Engineer: The target is a DUF3794 domain-containing protein from Eubacteriales, possibly just one domain of it: MGKIQRDLIEYNGINDCPIKNTANFNQINIEERFCIPNQKPDMEQITRVWVKGKVVDYEIVKTPIGTSLEGQTVTGYKILVCGDINYKVEYVALEATQSVHTAHTTIPFCAYAVLPENTNPNARINSTILIEDVLSEQVDKRCIYNNITMMLLVDIC

The starting design is a 64-residue minibinder: HLDYDDESDRRRFRRETLKLVKDYLEDLLDSGKDSFEEYLQFLAAFSLQNSWQSQFDFVLSVRQ

Backbone model:
Amino acid sequence: MGKIQRDLIEYNGINDCPIKNTANFNQINIEERFCIPNQKPDMEQITRVWVKGKVVDYEIVKTPIGTSLEGQTVTGYKILVCGDINYKVEYVALEATQSVHTAHTTIPFCAYAVLPENTNPNARINSTILIEDVLSEQVDKRCIYNNITMMLLVDIC
Amino acid sequence: HLDYDDESDRRRFRRETLKLVKDYLEDLLDSGKDSFEEYLQFLAAFSLQNSWQSQFDFVLSVRQ
């Protein structure tokens, strides 16, 4: 996981490695509005963000099979995934001391990916969340708009 | 109804969403109708839900 500096904000947890040419993946975009707890002081400037995603649970489901307009059979297996995005922010407080504070939250999500036509429904599946991009934009003194793009990678054993 | 800061509510969201989506897709497969287009429409619409609240609302709306 790499570090990216953008617009005075250091982003931590964004994937900096090329994604392998694999067939079992999906891209997921999550928007979230996060407001810091009432006990914490107002924000002047966000300085650092940490983001990490994980899969918590999954199900393999059988889905209808059909023919695309090009005449190709579409697979009948999907993986349904639910997981968590752990988000932490560091900021300079809007106060005379300009003290540094942090706040964190957990953002749940669900997603799916297409599995191969010959999927064994009893196969072991390893699934991974890679953070592709993060944008944290301060909306006001207390709230942040987050836009998080991630990849669900599925490895069938 | 759900507060995403509460671990038990996050667990409930994950479990209920997985169950409802799985049950819906399996019912769609079992219906014997021209279910392929409905399946594509469902997955496309689900992919457009980019927050956990909208994902949950969408899944609950298709249960009816």

Where does it sit?

Analyst: It lies across the target's strands. Binder helix 1 covers target Val61, Leu80, Cys82 and Cys110, beside the acidic Asp57, Glu59 and Asp84. Helix 2 runs from target Pro64 to Tyr112. Every structure here, like every gain, loss or tie, is a computational estimate rather than a measurement.

Engineer: Call the best design so far the reference, and compare each candidate with it. What does the binder mutation F46N do?

Analyst: It ranks far lower. Binder Phe46, in helix 2, rests against target Cys110, Ala111 and Tyr112, and with asparagine the binder cannot be placed reliably. A small polar amide probably cannot replace the ring on this largely nonpolar patch.

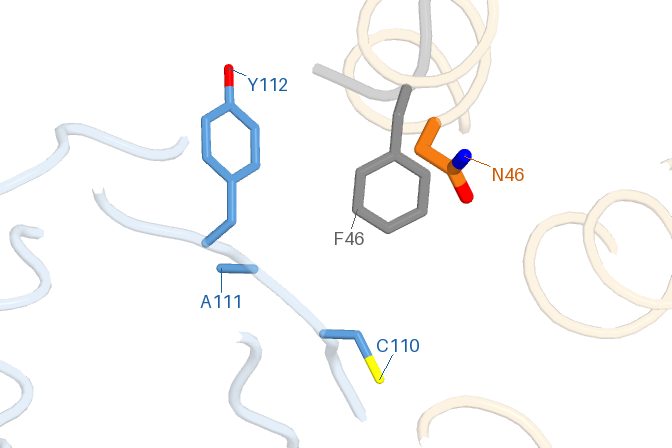
F46N, with the old side chain in gray, the new one in orange, and target Cys110, Ala111 and Tyr112 in blue. Here and below, any dashes link polar atoms that lie close in one sampled model; the text goes by what most predictions agree on, which may be fewer bonds.

Engineer: What about R10Y, in helix 1?

Analyst: That is a predicted loss. Binder Arg10 lies against target Thr106 and Pro108. A rigid ring may fit there less well than a flexible chain, but the candidate's placement is too uncertain to tell.

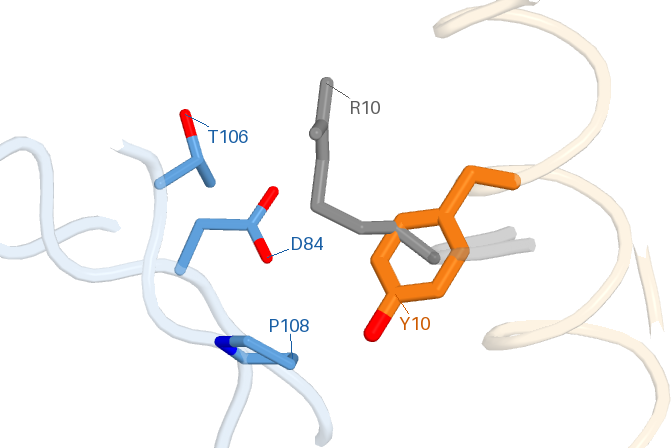
R10Y beside target Asp84, Thr106 and Pro108.

Engineer: And L29T, farther along that helix?

Analyst: It ranks about level, so leucine stays. Threonine keeps leucine's contacts with target Lys62, Thr63 and Pro64 and adds a hydrogen bond to the Lys62 backbone, while binder Phe36 loses target Val74. The new bond may only repay the cost of taking a hydroxyl out of water.

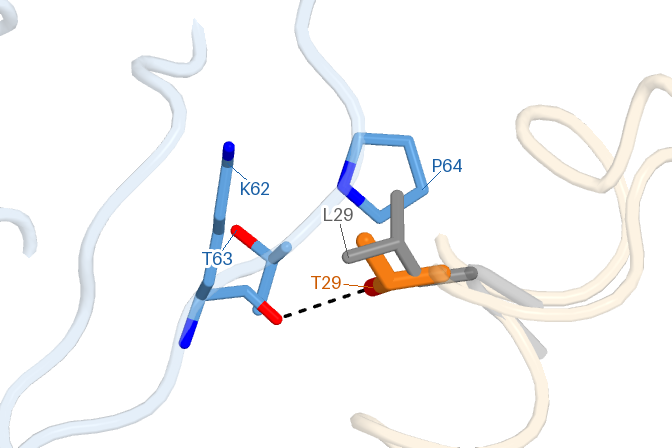
L29T with target Lys62, Thr63 and Pro64.

Engineer: How does R10L fare?

Analyst: It is predicted to bind worse. Leucine touches target Thr106 and Pro108 just as arginine does, so the contacts leave the loss unexplained. Arginine's charge or reach may matter.

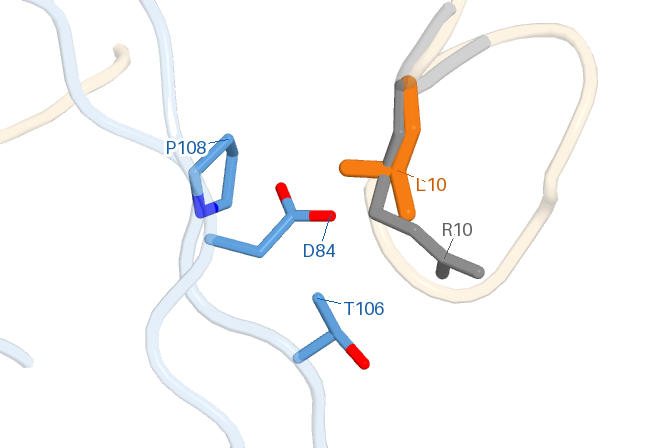
R10L near target Asp84, Thr106 and Pro108.

Engineer: What happens with L18R?

Analyst: The candidate is a poorer predicted binder. Binder Leu18, midway along helix 1, nestles among target Asp57, Glu59, Leu80, Val81 and Cys82. Arginine yields no dependable arrangement. Despite the nearby acids, the nonpolar floor of this site probably suits a charge poorly.

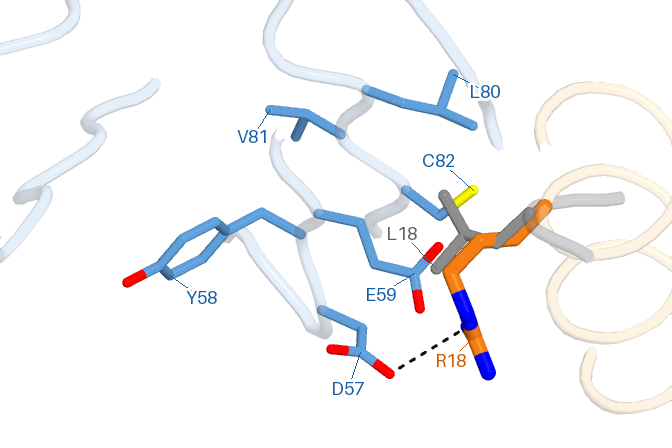
L18R among target Asp57, Tyr58, Glu59, Leu80, Val81 and Cys82.

Engineer: And F36H, in helix 2?

Analyst: It ranks higher and becomes the reference. Phenylalanine touches target Pro64, Ile65, Gly66 and Val74, whereas histidine keeps Pro64 and meets Thr73. A smaller, polar ring may suit that threonine's surroundings.

Elsewhere, binder Leu18 gains target Tyr58, binder Leu29 gains target Thr75, and binder Lys22 hydrogen-bonds to the backbone of target Ile60. Binder Tyr39 and Phe46 give up target Lys78 and Tyr112, respectively, so the benefit may lie in the overall fit.

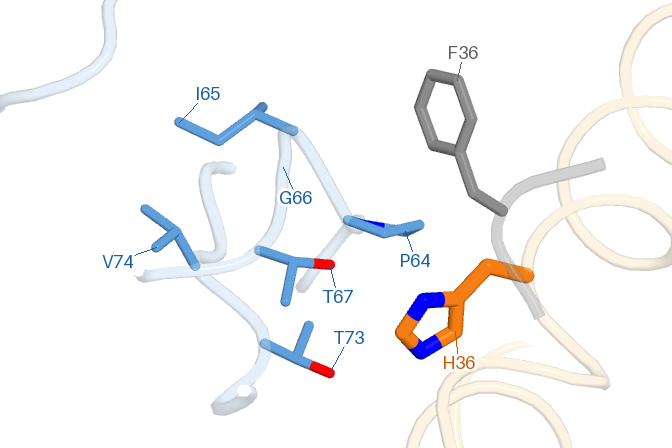
F36H with target Pro64, Ile65, Gly66, Thr73 and Val74.

Engineer: What does H36L do from there?

Analyst: It is expected to be a weaker binder, so histidine stays. Leucine trades target Pro64 and Thr73 for Gly66, Thr67 and Val74. Binder Tyr39 regains its hydrogen bond to target Lys78 but loses one to the backbone of target Lys62. Nonpolar bulk alone seems insufficient at position 36.

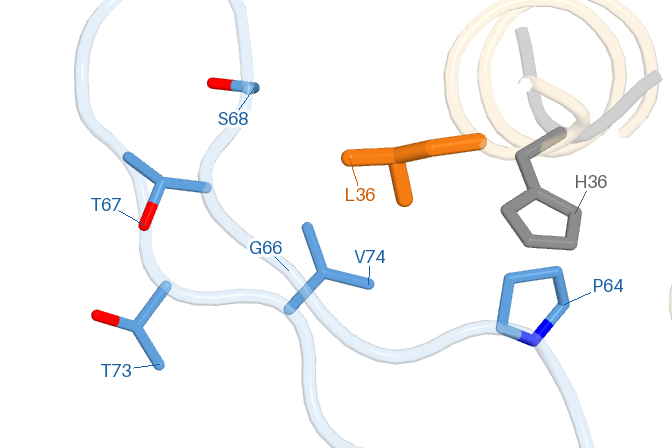
H36L with target Pro64, Gly66, Thr67, Thr73 and Val74.

Engineer: How about R10L, now with His36 present?

Analyst: It ranks lower again. Arginine only grazes target Thr106 and Pro108 in this reference, and leucine makes no lasting contact. The binder shifts, its Phe13 leaving target Pro108 and Phe109 and its Thr17 leaving target Cys110. Even a lightly engaged residue may influence how a helix sits.

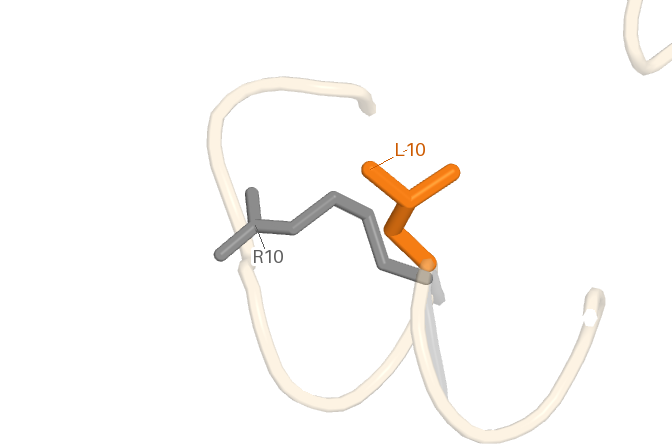
R10L, with the old binder laid onto the new pose and no target residue close enough to draw.

Engineer: And F13N?

Analyst: A predicted loss. Binder Phe13, in helix 1, covers target Pro108, Phe109 and Cys110, while asparagine finds no steady partner, probably being too short and polar. The backbone hydrogen bond between binder Asn50 and target Glu31 also disappears.

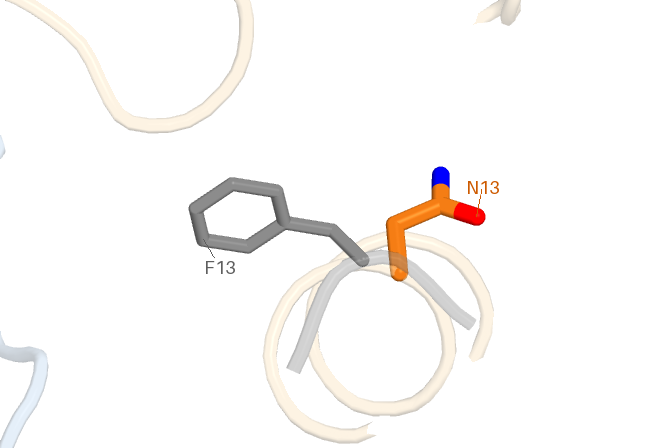
F13N, with the old binder superimposed on the new pose and no target residue within drawing range.

Engineer: What comes of Y39K, in helix 2?

Analyst: It is predicted to bind far worse. Binder Tyr39 lies against target Thr63 and Pro64 and hydrogen-bonds to the Lys62 backbone. Lysine leaves the binder without a trustworthy placement, plausibly because it cannot reproduce a flat ring with a polar tip.

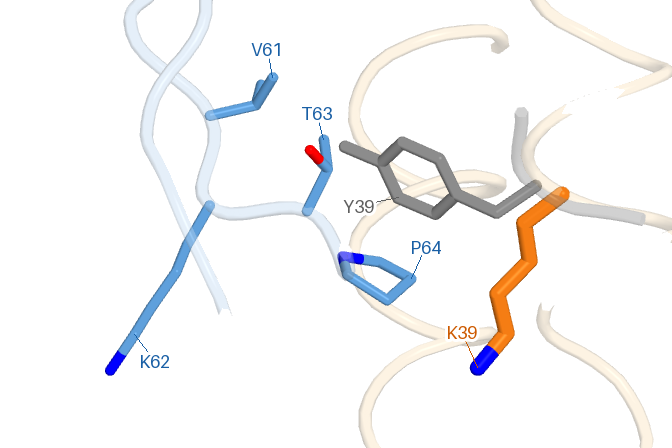
Y39K beside target Val61, Lys62, Thr63 and Pro64.

Engineer: How does L18K compare?

Analyst: It ranks far lower. Lysine forms a salt bridge with target Asp57 but abandons leucine's contacts with Tyr58, Glu59, Leu80, Val81 and Cys82. Binder His36 also loses target Pro64 and Thr73. The charge pair apparently cannot pay for the lost nonpolar packing.

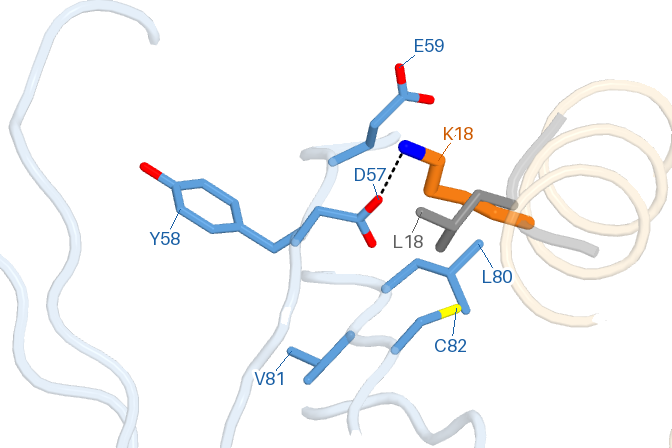
L18K among target Asp57, Tyr58, Glu59, Leu80, Val81 and Cys82.

Engineer: And Y39R?

Analyst: That is a large predicted loss. Arginine retains target Pro64 but lacks tyrosine's contact with Thr63 and its bond to the Lys62 backbone. Together with lysine, this suggests that a long, positive chain is a poor substitute for the ring.

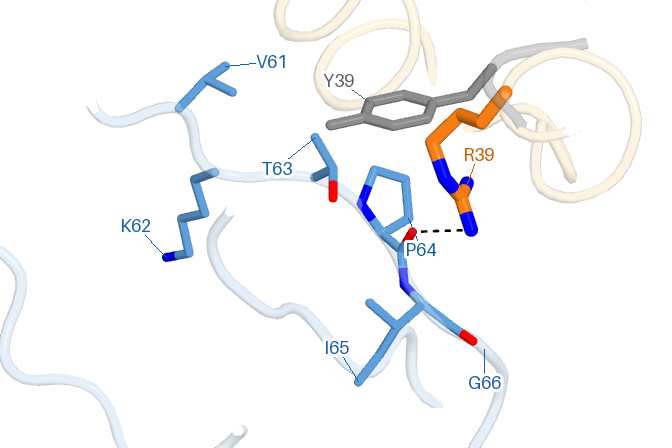
Y39R with target Val61 through Gly66.

Engineer: What about R11H, in helix 1?

Analyst: It is a better predicted binder, and the reference now carries R11H+F36H. Neither arginine nor histidine holds a steady contact with the target here, so the contacts do not explain the gain.

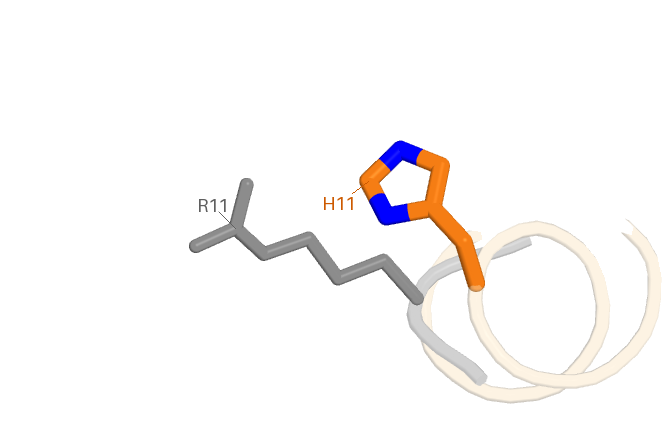
R11H, with the old binder overlaid on the new pose and no target residue near enough to show.

Engineer: What does R10E do to that reference?

Analyst: It is expected to be a much weaker binder. Here binder Arg10 hydrogen-bonds to the backbone of target Thr106 and touches Pro108, and glutamate does neither. The binder shifts, its His11 and Arg15 reaching target Val56 and Asp57 while its Phe13 leaves target Pro108, Phe109 and Cys110. Every replacement tried for Arg10 loses its positive charge, which may matter near this acidic surface, and reversing it could add repulsion.

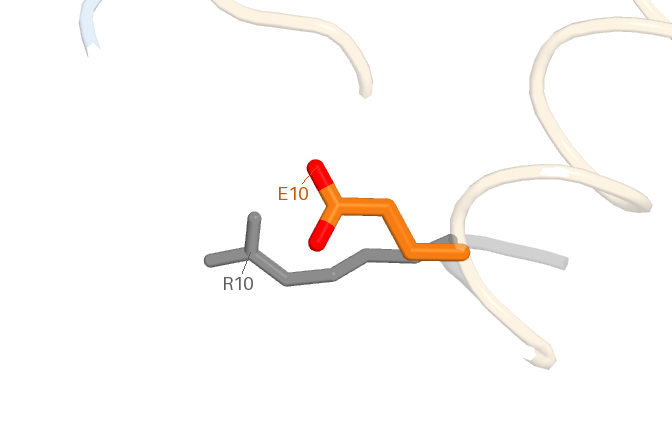
R10E, with the old binder laid onto the new pose and no target residue near enough to include.

Engineer: And T17V, also in helix 1?

Analyst: A predicted gain, and it joins the reference. Threonine contacts target Cys110, whereas valine, with a methyl in place of the hydroxyl, just brushes Cys82. The binder resettles: its His11 hydrogen-bonds to target Asp57, its Arg15 forms a salt bridge with the same acid, and its Arg14 meets target Val56. Binder Arg10 lets go of target Thr106 and Pro108, and binder Phe13 also leaves Pro108. The gain probably owes more to this new seating than to valine's own contact.

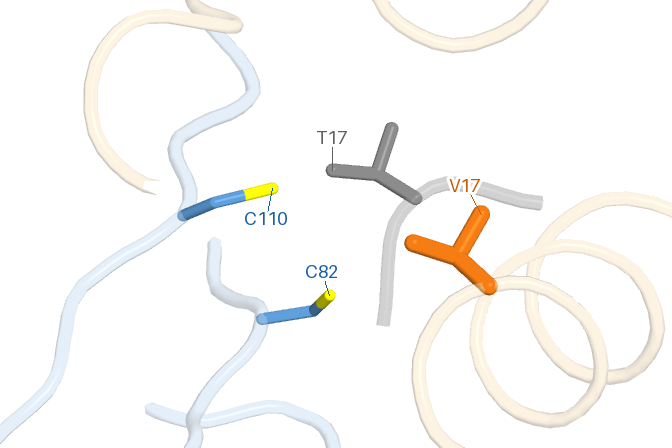
T17V with target Cys82 and Cys110.

Engineer: How does H36F fare in this setting?

Analyst: It ranks far lower. Phenylalanine keeps target Pro64 but exchanges Thr73 for Ile65 and Gly66. The binder moves, breaking the bonds from its His11 and Arg15 to target Asp57 and from Arg15 to the backbone of target Tyr58. His36 therefore seems to support the placement of distant parts of helix 1.

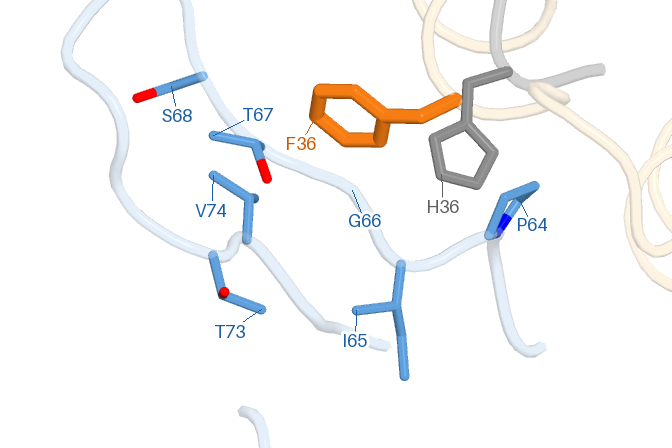
H36F near target Pro64, Ile65, Gly66 and Thr73.

Engineer: Which design is best overall?

Analyst: R11H+T17V+F36H, which ranks far higher than the start and has a confidently predicted interface: HLDYDDESDRHRFRREVLKLVKDYLEDLLDSGKDSHEEYLQFLAAFSLQNSWQSQFDFVLSVRQ

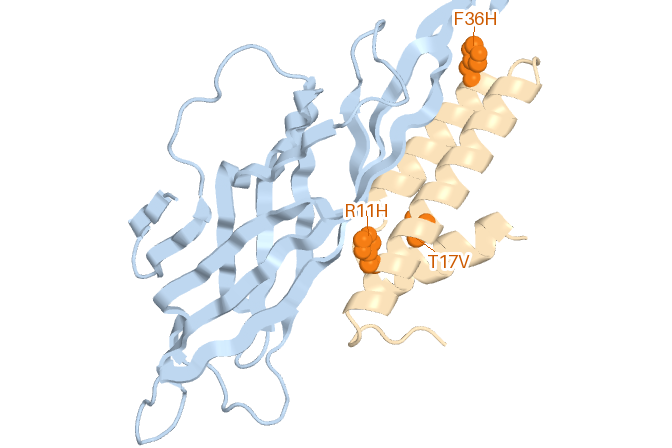
The final complex, with the target in pale blue, the binder in pale orange and the side chains changed by R11H+T17V+F36H as orange spheres.

Engineer: So what does this target want from a binder?

Analyst: The predictions favor a nonpolar center, with binder Leu18 and Phe46 over target Leu80 and Cys82, and Phe46 also reaching Cys110. Around target Pro64 they favor rings with polar groups: binder Tyr39, bonding to target Lys62 and Thr63, and binder His36, meeting target Thr73.

Along the acidic edge, binder Arg14, Arg15 and Lys22 pair with target Asp84, Asp57 and Glu59, though no candidate tests those binder positions. Histidine at binder position 11 and valine at 17 are also preferred, the valine apparently for how it seats the helix.

The predictions disfavor positive charges at binder positions 18 and 39, asparagine in place of Phe13 or Phe46, and leucine or phenylalanine at 36. They also favor keeping Arg10, although its replacements all precede the shift that takes it off the interface. Overall, they reward polar bonds added around the nonpolar center and penalize a salt bridge made at its expense.